Target, the chi subunit (HolC) of DNA polymerase III from Pseudomonadota: MTQIDFYTHAADKYHTACVLCAKAVERGLRVMVYTPDAATTERMDKLLWSTPAVGFIPHCRASDSLASVTPVIVDHNTDTLAHDDILLNLHTEQPLFFSRFHRLIEIVSTEENDRTAARERFRFYRDRGYEIHSHDIGNKGR

Starting binder, a 68-residue miniprotein: QLSPKELKKLVKKLKKKGYINDKFAKEVEDFLKKLKPNPSPKDQKIYELYESQAERQEKFKKEKEKNQ

Backbone model:
Amino acid sequence: MTQIDFYTHAADKYHTACVLCAKAVERGLRVMVYTPDAATTERMDKLLWSTPAVGFIPHCRASDSLASVTPVIVDHNTDTLAHDDILLNLHTEQPLFFSRFHRLIEIVSTEENDRTAARERFRFYRDRGYEIHSHDIGNKGR
Amino acid sequence: QLSPKELKKLVKKLKKKGYINDKFAKEVEDFLKKLKPNPSPKDQKIYELYESQAERQEKFKKEKEKNQ
């Protein structure tokens, strides 16, 4: 059953996403980063080249011929899903396919609209009996 | 497409420039050391991944420095 981790009070949601991808790759885990649209996919793609500043986070789209050997997949298109270790959700709604993954990561910024949308996703998972762990990262500058 | 020798040289250059850290440079170098002359389909894909990602990392970092 999918374990759900909420990282709350993120000062920069997309920077936090990159840091979590780097940590997962360090542990030999693979990540599907699910974004709401092409613009967000592009933004994450660019950030993963520079965040962390000195690093190497191999990444590509889910449709890429190299997806099966690439540790981080970034895409908004769900026609092809990648990996089964970690789904990192950057969409405002719960991903319909999240139960295919061992772990779902939710990131909540300090913005009111983002917090409101995340509260709805939290209720959705809680009402369905998923194990939810919350990690407050606001007081550590993360 | 880069030869194994050329890819190793690129990775060493990126490490020297600080574009990648020592851990990932070592990961690629260790893979190349174990790579057979006729690699498996999986190892060929991993080779292509390291090549494309190293080239894209260099391009991105050079572009970022140019725009600073």
């Amino acid at each position: 059953m999918t374990q759900i981790d909420f990282y709350t009070h993120a000062a920069d949601k997309y920077h936090t996403a990159c840091v979590l991808c780097a940590k997962a790759v360090e542990r030999g885990l693979r990540v599907m980063v699910y974004t709401p649209d092409a613009a967000t996919t592009e933004r994450m793609d660019k950030l993963l080249w520079s965040t962390p500043a000195v690093g190497f986070i191999p990444h590509c789209r889910a449709s890429d011929s190299l997806a099966s050997v690439t540790p981080v997949i970034v895409d908004h298109n769900t026609d092809t899903l990648a990996h089964d270790d970690i789904l990192l959700n950057l969409h405002t709604e719960q991903p319909l396919f999240f139960s295919r993954f061992h772990r779902l990561i939710e990131i909540v910024s300090t913005e009111e609209n983002d917090r409101t949308a995340a509260r709805e996703r939290f209720r959705f998972y809680r009402d369905r009996g998923y194990e939810i762990h919350s990690h407050d990262i606001g007081n550590k500058g993360r | 497409q880069l030869s194994p020798k050329e890819l190793k040289k690129l990775v060493k250059k990126l490490k020297k420039k600080g574009y990648i850290n020592d851990k990932f440079a070592k990961e690629v170098e260790d893979f190349l050391k174990k790579l057979k002359p006729n690699p498996s389909p999986k190892d060929q894909k991993i080779y292509e991944l390291y090549e494309s990602q190293a080239e894209r990392q260099e391009k991105f970092k050079k572009e970022k420095e140019k725009n600073q």

The site comprised the target's helical residues K46, W49 and S50 and the loops running from V54 to P71. The binder's third helix lay across it, with one end against target L66 and V69 and the other over target W49, while binder I20 and F24 met target F56. All structures and outcomes described here are computed predictions, untested by experiment.

## Variant 1

With N21L+E48V+L49S+K61Q in place, the binder was predicted to fall far short of the starting sequence. No reliable pose emerged. Binder L49 had rested on target V69 and T70, and E48 on target L66. Smaller side chains may have left this patch poorly covered, although the loop mutation at 21 or the loss of K61's hydrogen bond to the target A53 backbone could also have contributed.

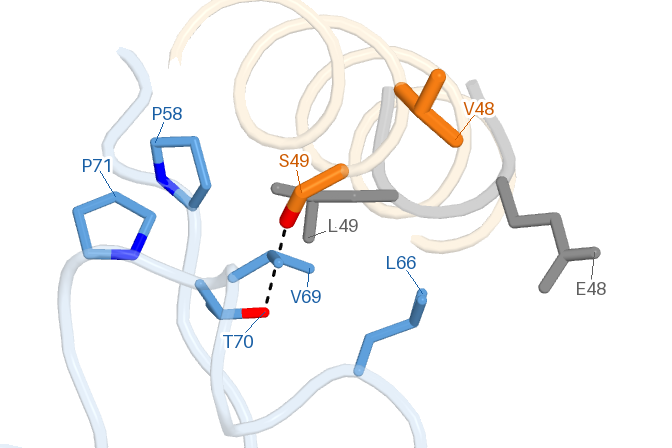
L49S and E48V near target L66, V69 and T70, with old side chains gray, new ones orange and target residues blue. These views use one predicted model apiece and draw its polar contacts as dashes; the text counts only contacts that most of the models share.

## Variant 2

Under L49V+Q53Y+A54L+R56A, predicted binding was far worse, and the binder could not be placed with confidence. Binder Q53 had fitted against target W49, F56 and P58 while hydrogen-bonding to the H59 backbone, an arrangement that a bulky tyrosine might disrupt. Alanine at 56 also could not supply arginine's salt bridge to target D45.

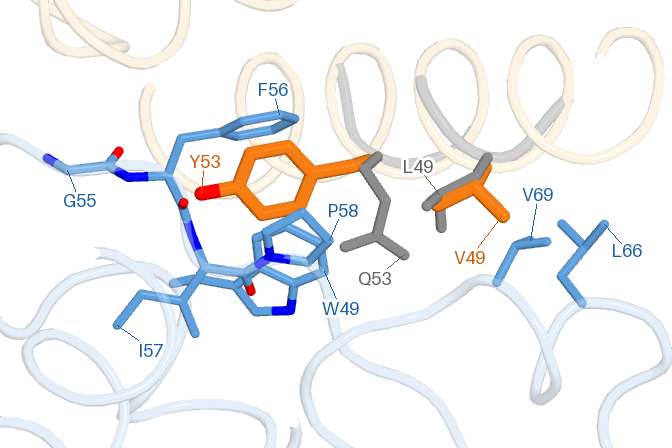
Q53Y and L49V, laid onto the parent pose near target W49, F56, P58 and V69.

## Variant 3

The K23N+K45E+E48F+F60L change sharply decreased predicted affinity and left the binding mode uncertain. All four binder positions had touched the target: K23 at E26, K45 and E48 around L66, and F60 at W49 and S50. Reversing a charge and exchanging an aromatic ring for leucine were both plausible costs, but could not be separated.

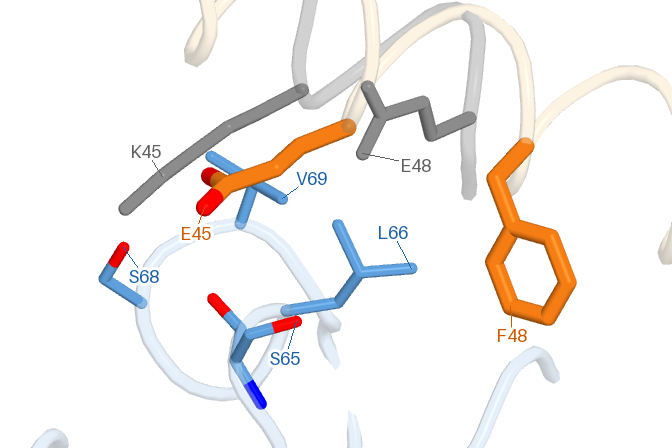
K45E and E48F beside target L66 and V69.

## Variant 4

With Q57K in place, the binder outperformed the starting sequence in the model. Like glutamine, lysine lay against target W49 and hydrogen-bonded to its backbone, but it also reached the backbone of target G55. Its longer chain and terminal ammonium group probably suited this cluster of carbonyl oxygens. Nearby, binder Y50 gained contact with target F56 as I20 lost it. This variant became the parent sequence.

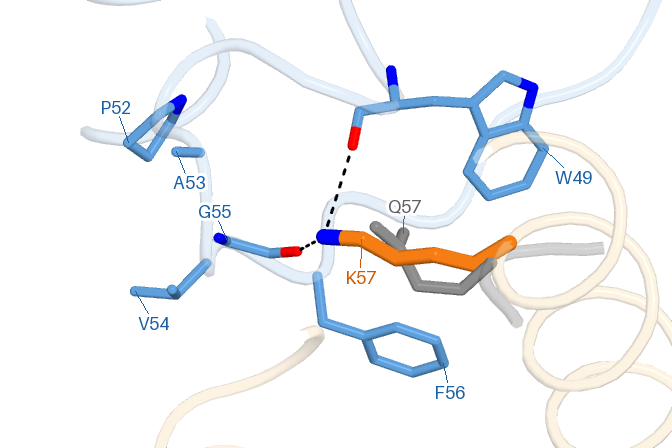
Q57K beside target W49, G55 and F56.

## Variant 5

Under I20V+Q53L+K57V+F60L, modelled binding was much worse. Binder L53 kept glutamine's nonpolar contacts but lost the hydrogen bond to target H59. V57 touched target F56 and made neither of lysine's backbone bonds, while L60 retained target W49 but no longer reached K46 or S50. Together these losses suggested that hydrophobic contact alone was a poor substitute for polar anchoring.

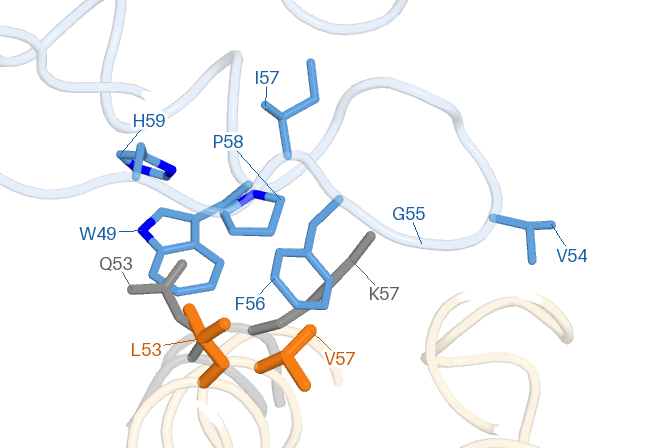
Q53L and K57V near target W49, G55, F56 and H59.

## Variant 6

The K45L change decreased the binder's predicted affinity. Lysine in the third helix had spanned target L66 and V69, whereas leucine touched only V69. The long hydrocarbon stem of lysine can serve as a packing surface, and its reach may have mattered in this background.

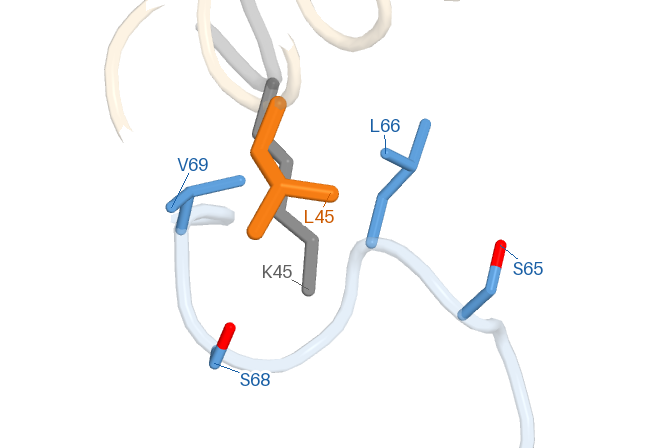
K45L beside target L66 and V69.

## Variant 7

With L14A in place, the binder was predicted to underperform the parent sequence by a wide margin. Neither residue at this first-helix position made lasting contact with the target. Elsewhere, binder N21, K23 and F24 lost contacts with target V54, E26 and G55, respectively, although I20 and K57 gained F56. Leucine may have supported the fold that positioned these residues.

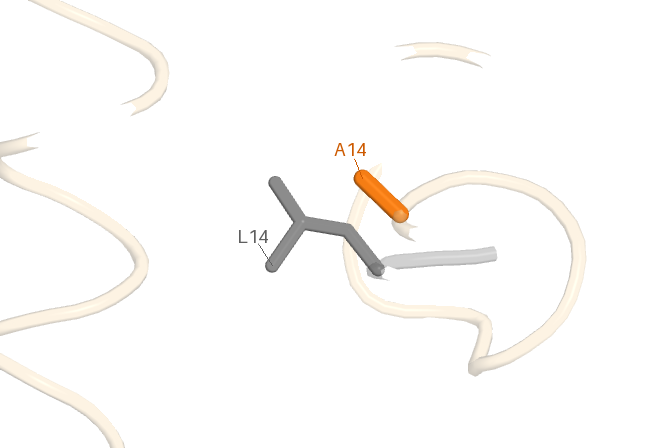
L14A, with no target residue close enough to be drawn.

## Variant 8

Under K23S+K45L+Y47F+L49Y, predicted binding was better. Binder Y49 kept leucine's contacts with target P58, V69 and T70 and extended to P71. Aromatic rings pack well against proline, making this a plausible source of the gain, though it was never tested alone. S23 gave up a salt bridge to target E26, position 47 remained off the interface, and L45 again reached only target V69.

K45L, unfavorable by itself, was thus either offset or better accommodated here. All four mutations joined Q57K in the new parent sequence.

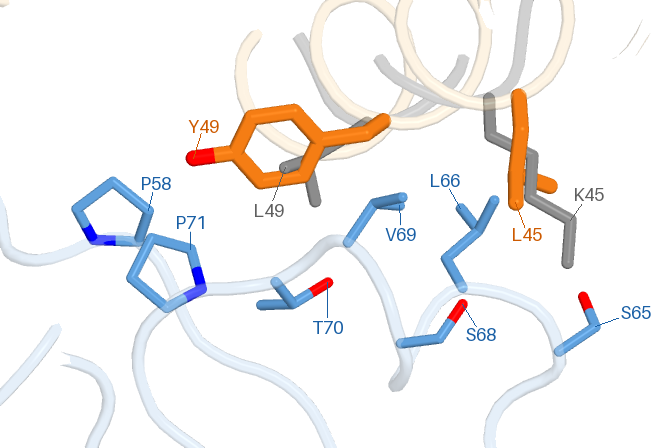
L49Y and K45L near target P58, L66, V69 and P71.

## Variant 9

The E48L change greatly reduced predicted affinity, and no dependable pose remained. Binder E48 had lain against target L66, seemingly a natural partner for leucine, so the contacts did not explain the result. Glutamate may have suited a partly exposed position, packing through its stem while its charge stayed in water.

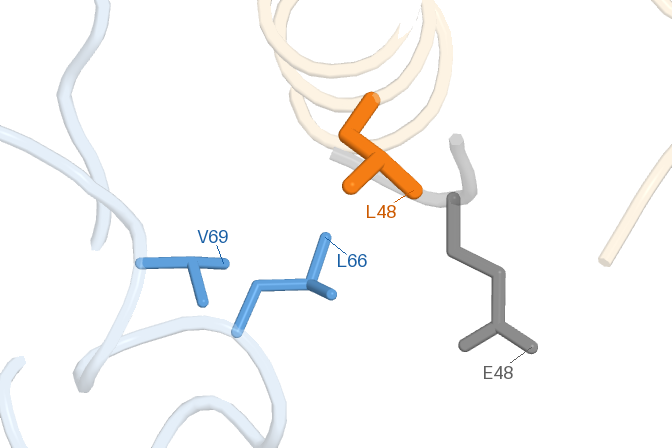
E48L beside target L66 and V69.

## Variant 10

With N21L+L45I+R56P+F60W in place, the binder fell well behind the parent sequence in the model and had no convincing placement. Binder R56 and F60 had both leaned on target W49. Proline lacks the backbone NH needed within a helix and may have distorted this segment, while tryptophan may have been too large for the space beside target K46 and S50.

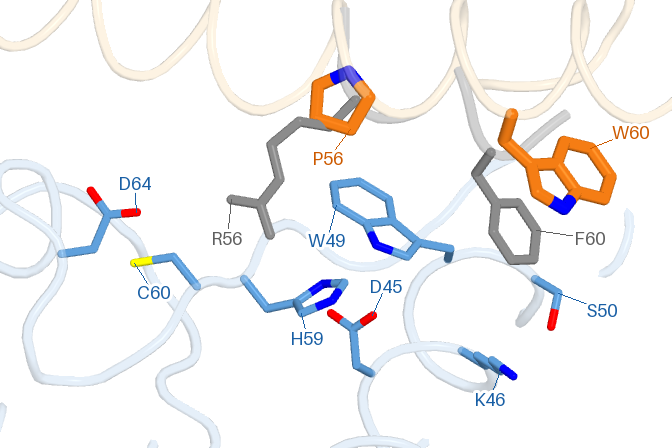
F60W and R56P, laid onto the parent pose near target K46, W49 and S50.

## Variant 11

Under V11I+D43T+R56K+K57A, binding was predicted to be far worse, with no pose that could be trusted. Binder V11 and D43 had made no persistent target contact, whereas R56 and K57 both touched target W49. Alanine could not reproduce K57's bonds to the target W49 and G55 backbones, a likely but unisolated cause.

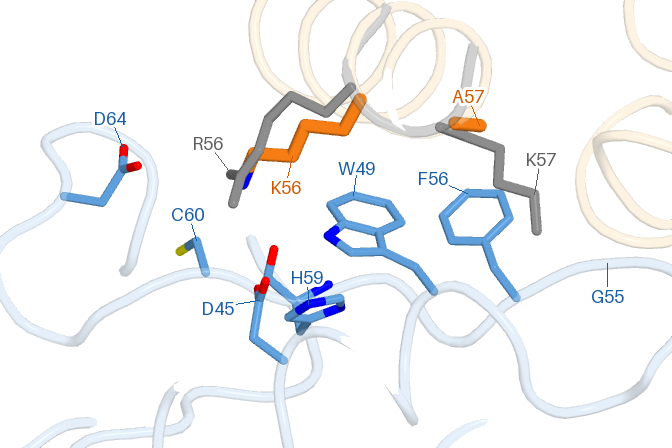
K57A and R56K, laid onto the parent pose near target W49, G55 and F56.

## Variant 12

The F24L+E48D+Q53N+F60L change markedly lowered predicted affinity. The binder adopted a different pose: L24 left target F56, D48 had no stable partner, N53 only grazed target G28, and L60 settled on target L29. Each substitution preserved broad chemical character but shrank the side chain, suggesting that the original fit depended on reach and shape.

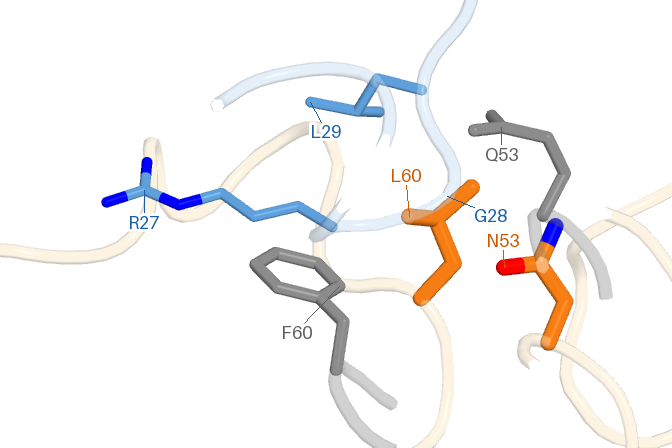
Q53N and F60L near target R27, G28 and L29, with the old binder laid onto the new pose.

## Variant 13

With Q53I in place, the binder was predicted to perform far below the parent sequence. Isoleucine still met target W49, F56 and P58 but lost the hydrogen bond to the H59 backbone, and binder K57 lost its bond to target G55. Binder R56 picked up the H59 bond and a salt bridge to target D45, evidently without compensating. Since tyrosine, leucine and asparagine at 53 had also appeared in poorer variants, the position probably needed both glutamine's length and its amide.

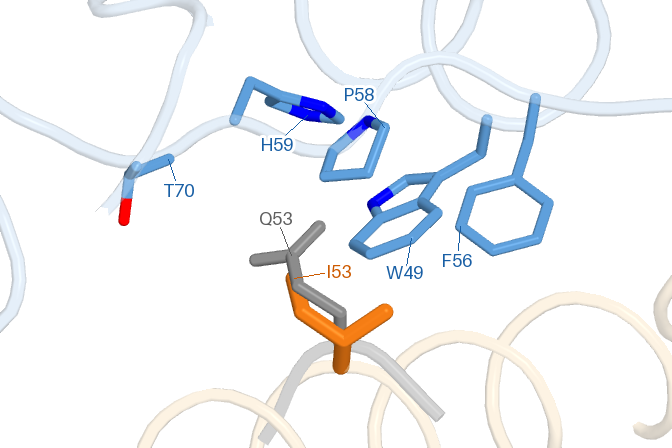
Q53I among target W49, F56, P58 and H59.

## Variant 14

Under L45I+Y49A+R56K+K57W, computed binding was much worse and the pose was unresolved. Alanine removed the binder ring that had covered target P58 and V69 through P71. Tryptophan at 57 put a rigid ring where flexible lysine had reached two target backbone groups. Either mutation might have undermined one end of the interface.

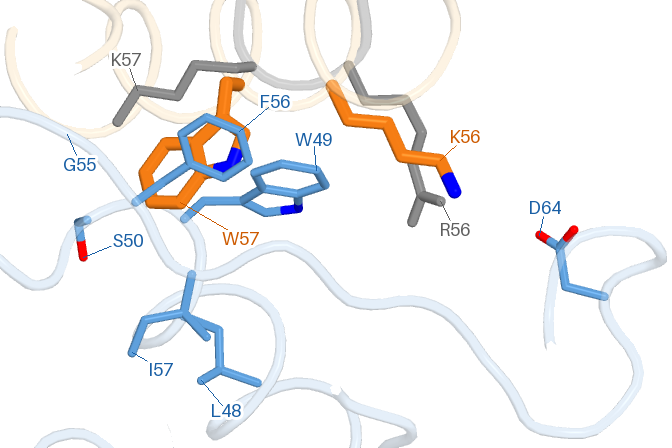
K57W and R56K, laid onto the parent pose near target W49, G55 and F56.

## Variant 15

The F24A+L45I+Y49F+F60H change caused a large drop in predicted affinity, and no credible complex was obtained. Binder F24 had contacted target F56, and F60 had covered target W49; alanine removed the first ring and histidine made the second smaller and more polar. These accompanying changes obscured whether the hydroxyl of binder Y49 mattered.

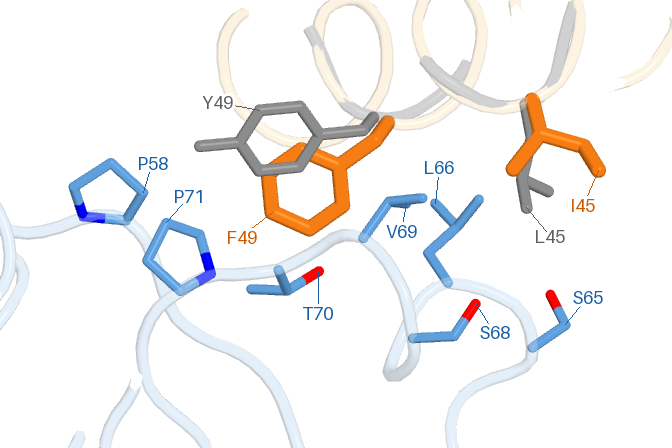
Y49F and L45I, laid onto the parent pose near target P58, V69 and P71.

## Variant 16

With G18V+N21D+R56K+K57E in place, the binder was predicted to trail the parent sequence badly, and its position was uncertain. Glutamate at 57 could not donate lysine's hydrogen bonds and would probably be repelled by the target's backbone carbonyls. Replacing G18 and N21 may also have strained the binder loop beside target V54 and G55.

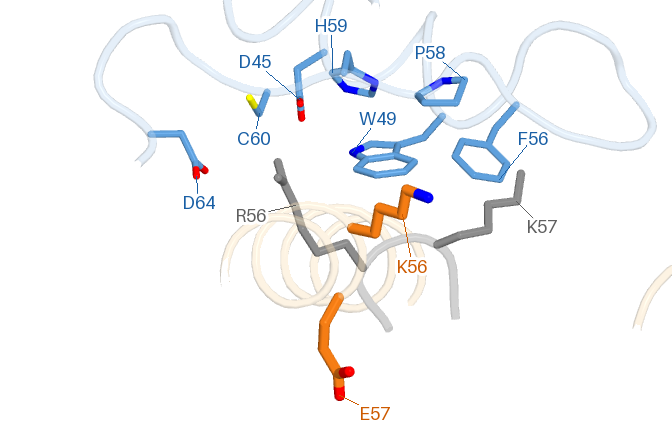
K57E and R56K, laid onto the parent pose near target W49, F56 and H59.

## What the target favors

The best design was variant 8, carrying K23S+K45L+Y47F+L49Y+Q57K. It had a confidently modelled interface and was predicted to bind far better than the starting sequence.

Final sequence: QLSPKELKKLVKKLKKKGYINDSFAKEVEDFLKKLKPNPSPKDQLIFEYYESQAERKEKFKKEKEKNQ

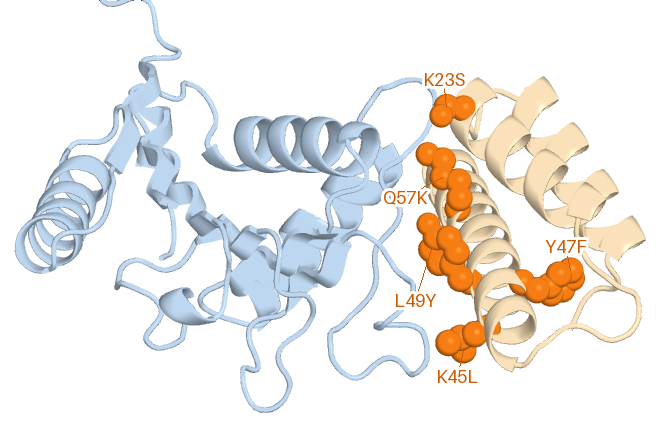
The final complex, with the target pale blue, the binder pale orange and side chains that differ from the start as orange spheres.

The predictions favor a helix whose long polar side chains both pack against the target and bond to its backbone. Single mutations supported glutamine at binder position 53, reaching target H59, and lysine at 57, reaching target W49 and G55. They also favored glutamate over leucine at binder 48, beside target L66, and leucine over alanine at 14, away from the interface.

Evidence for the surrounding binder residues came from combined mutations and was less direct. It favored tyrosine at 49 against target P58 and V69 through P71, phenylalanine at 24 against target F56, and arginine at 56 with phenylalanine at 60 over target W49. Leucine at binder 45 was acceptable only in combination. The predictions argue against trading the polar anchors for hydrophobic residues, shrinking the aromatic contacts or placing proline within the binding helix.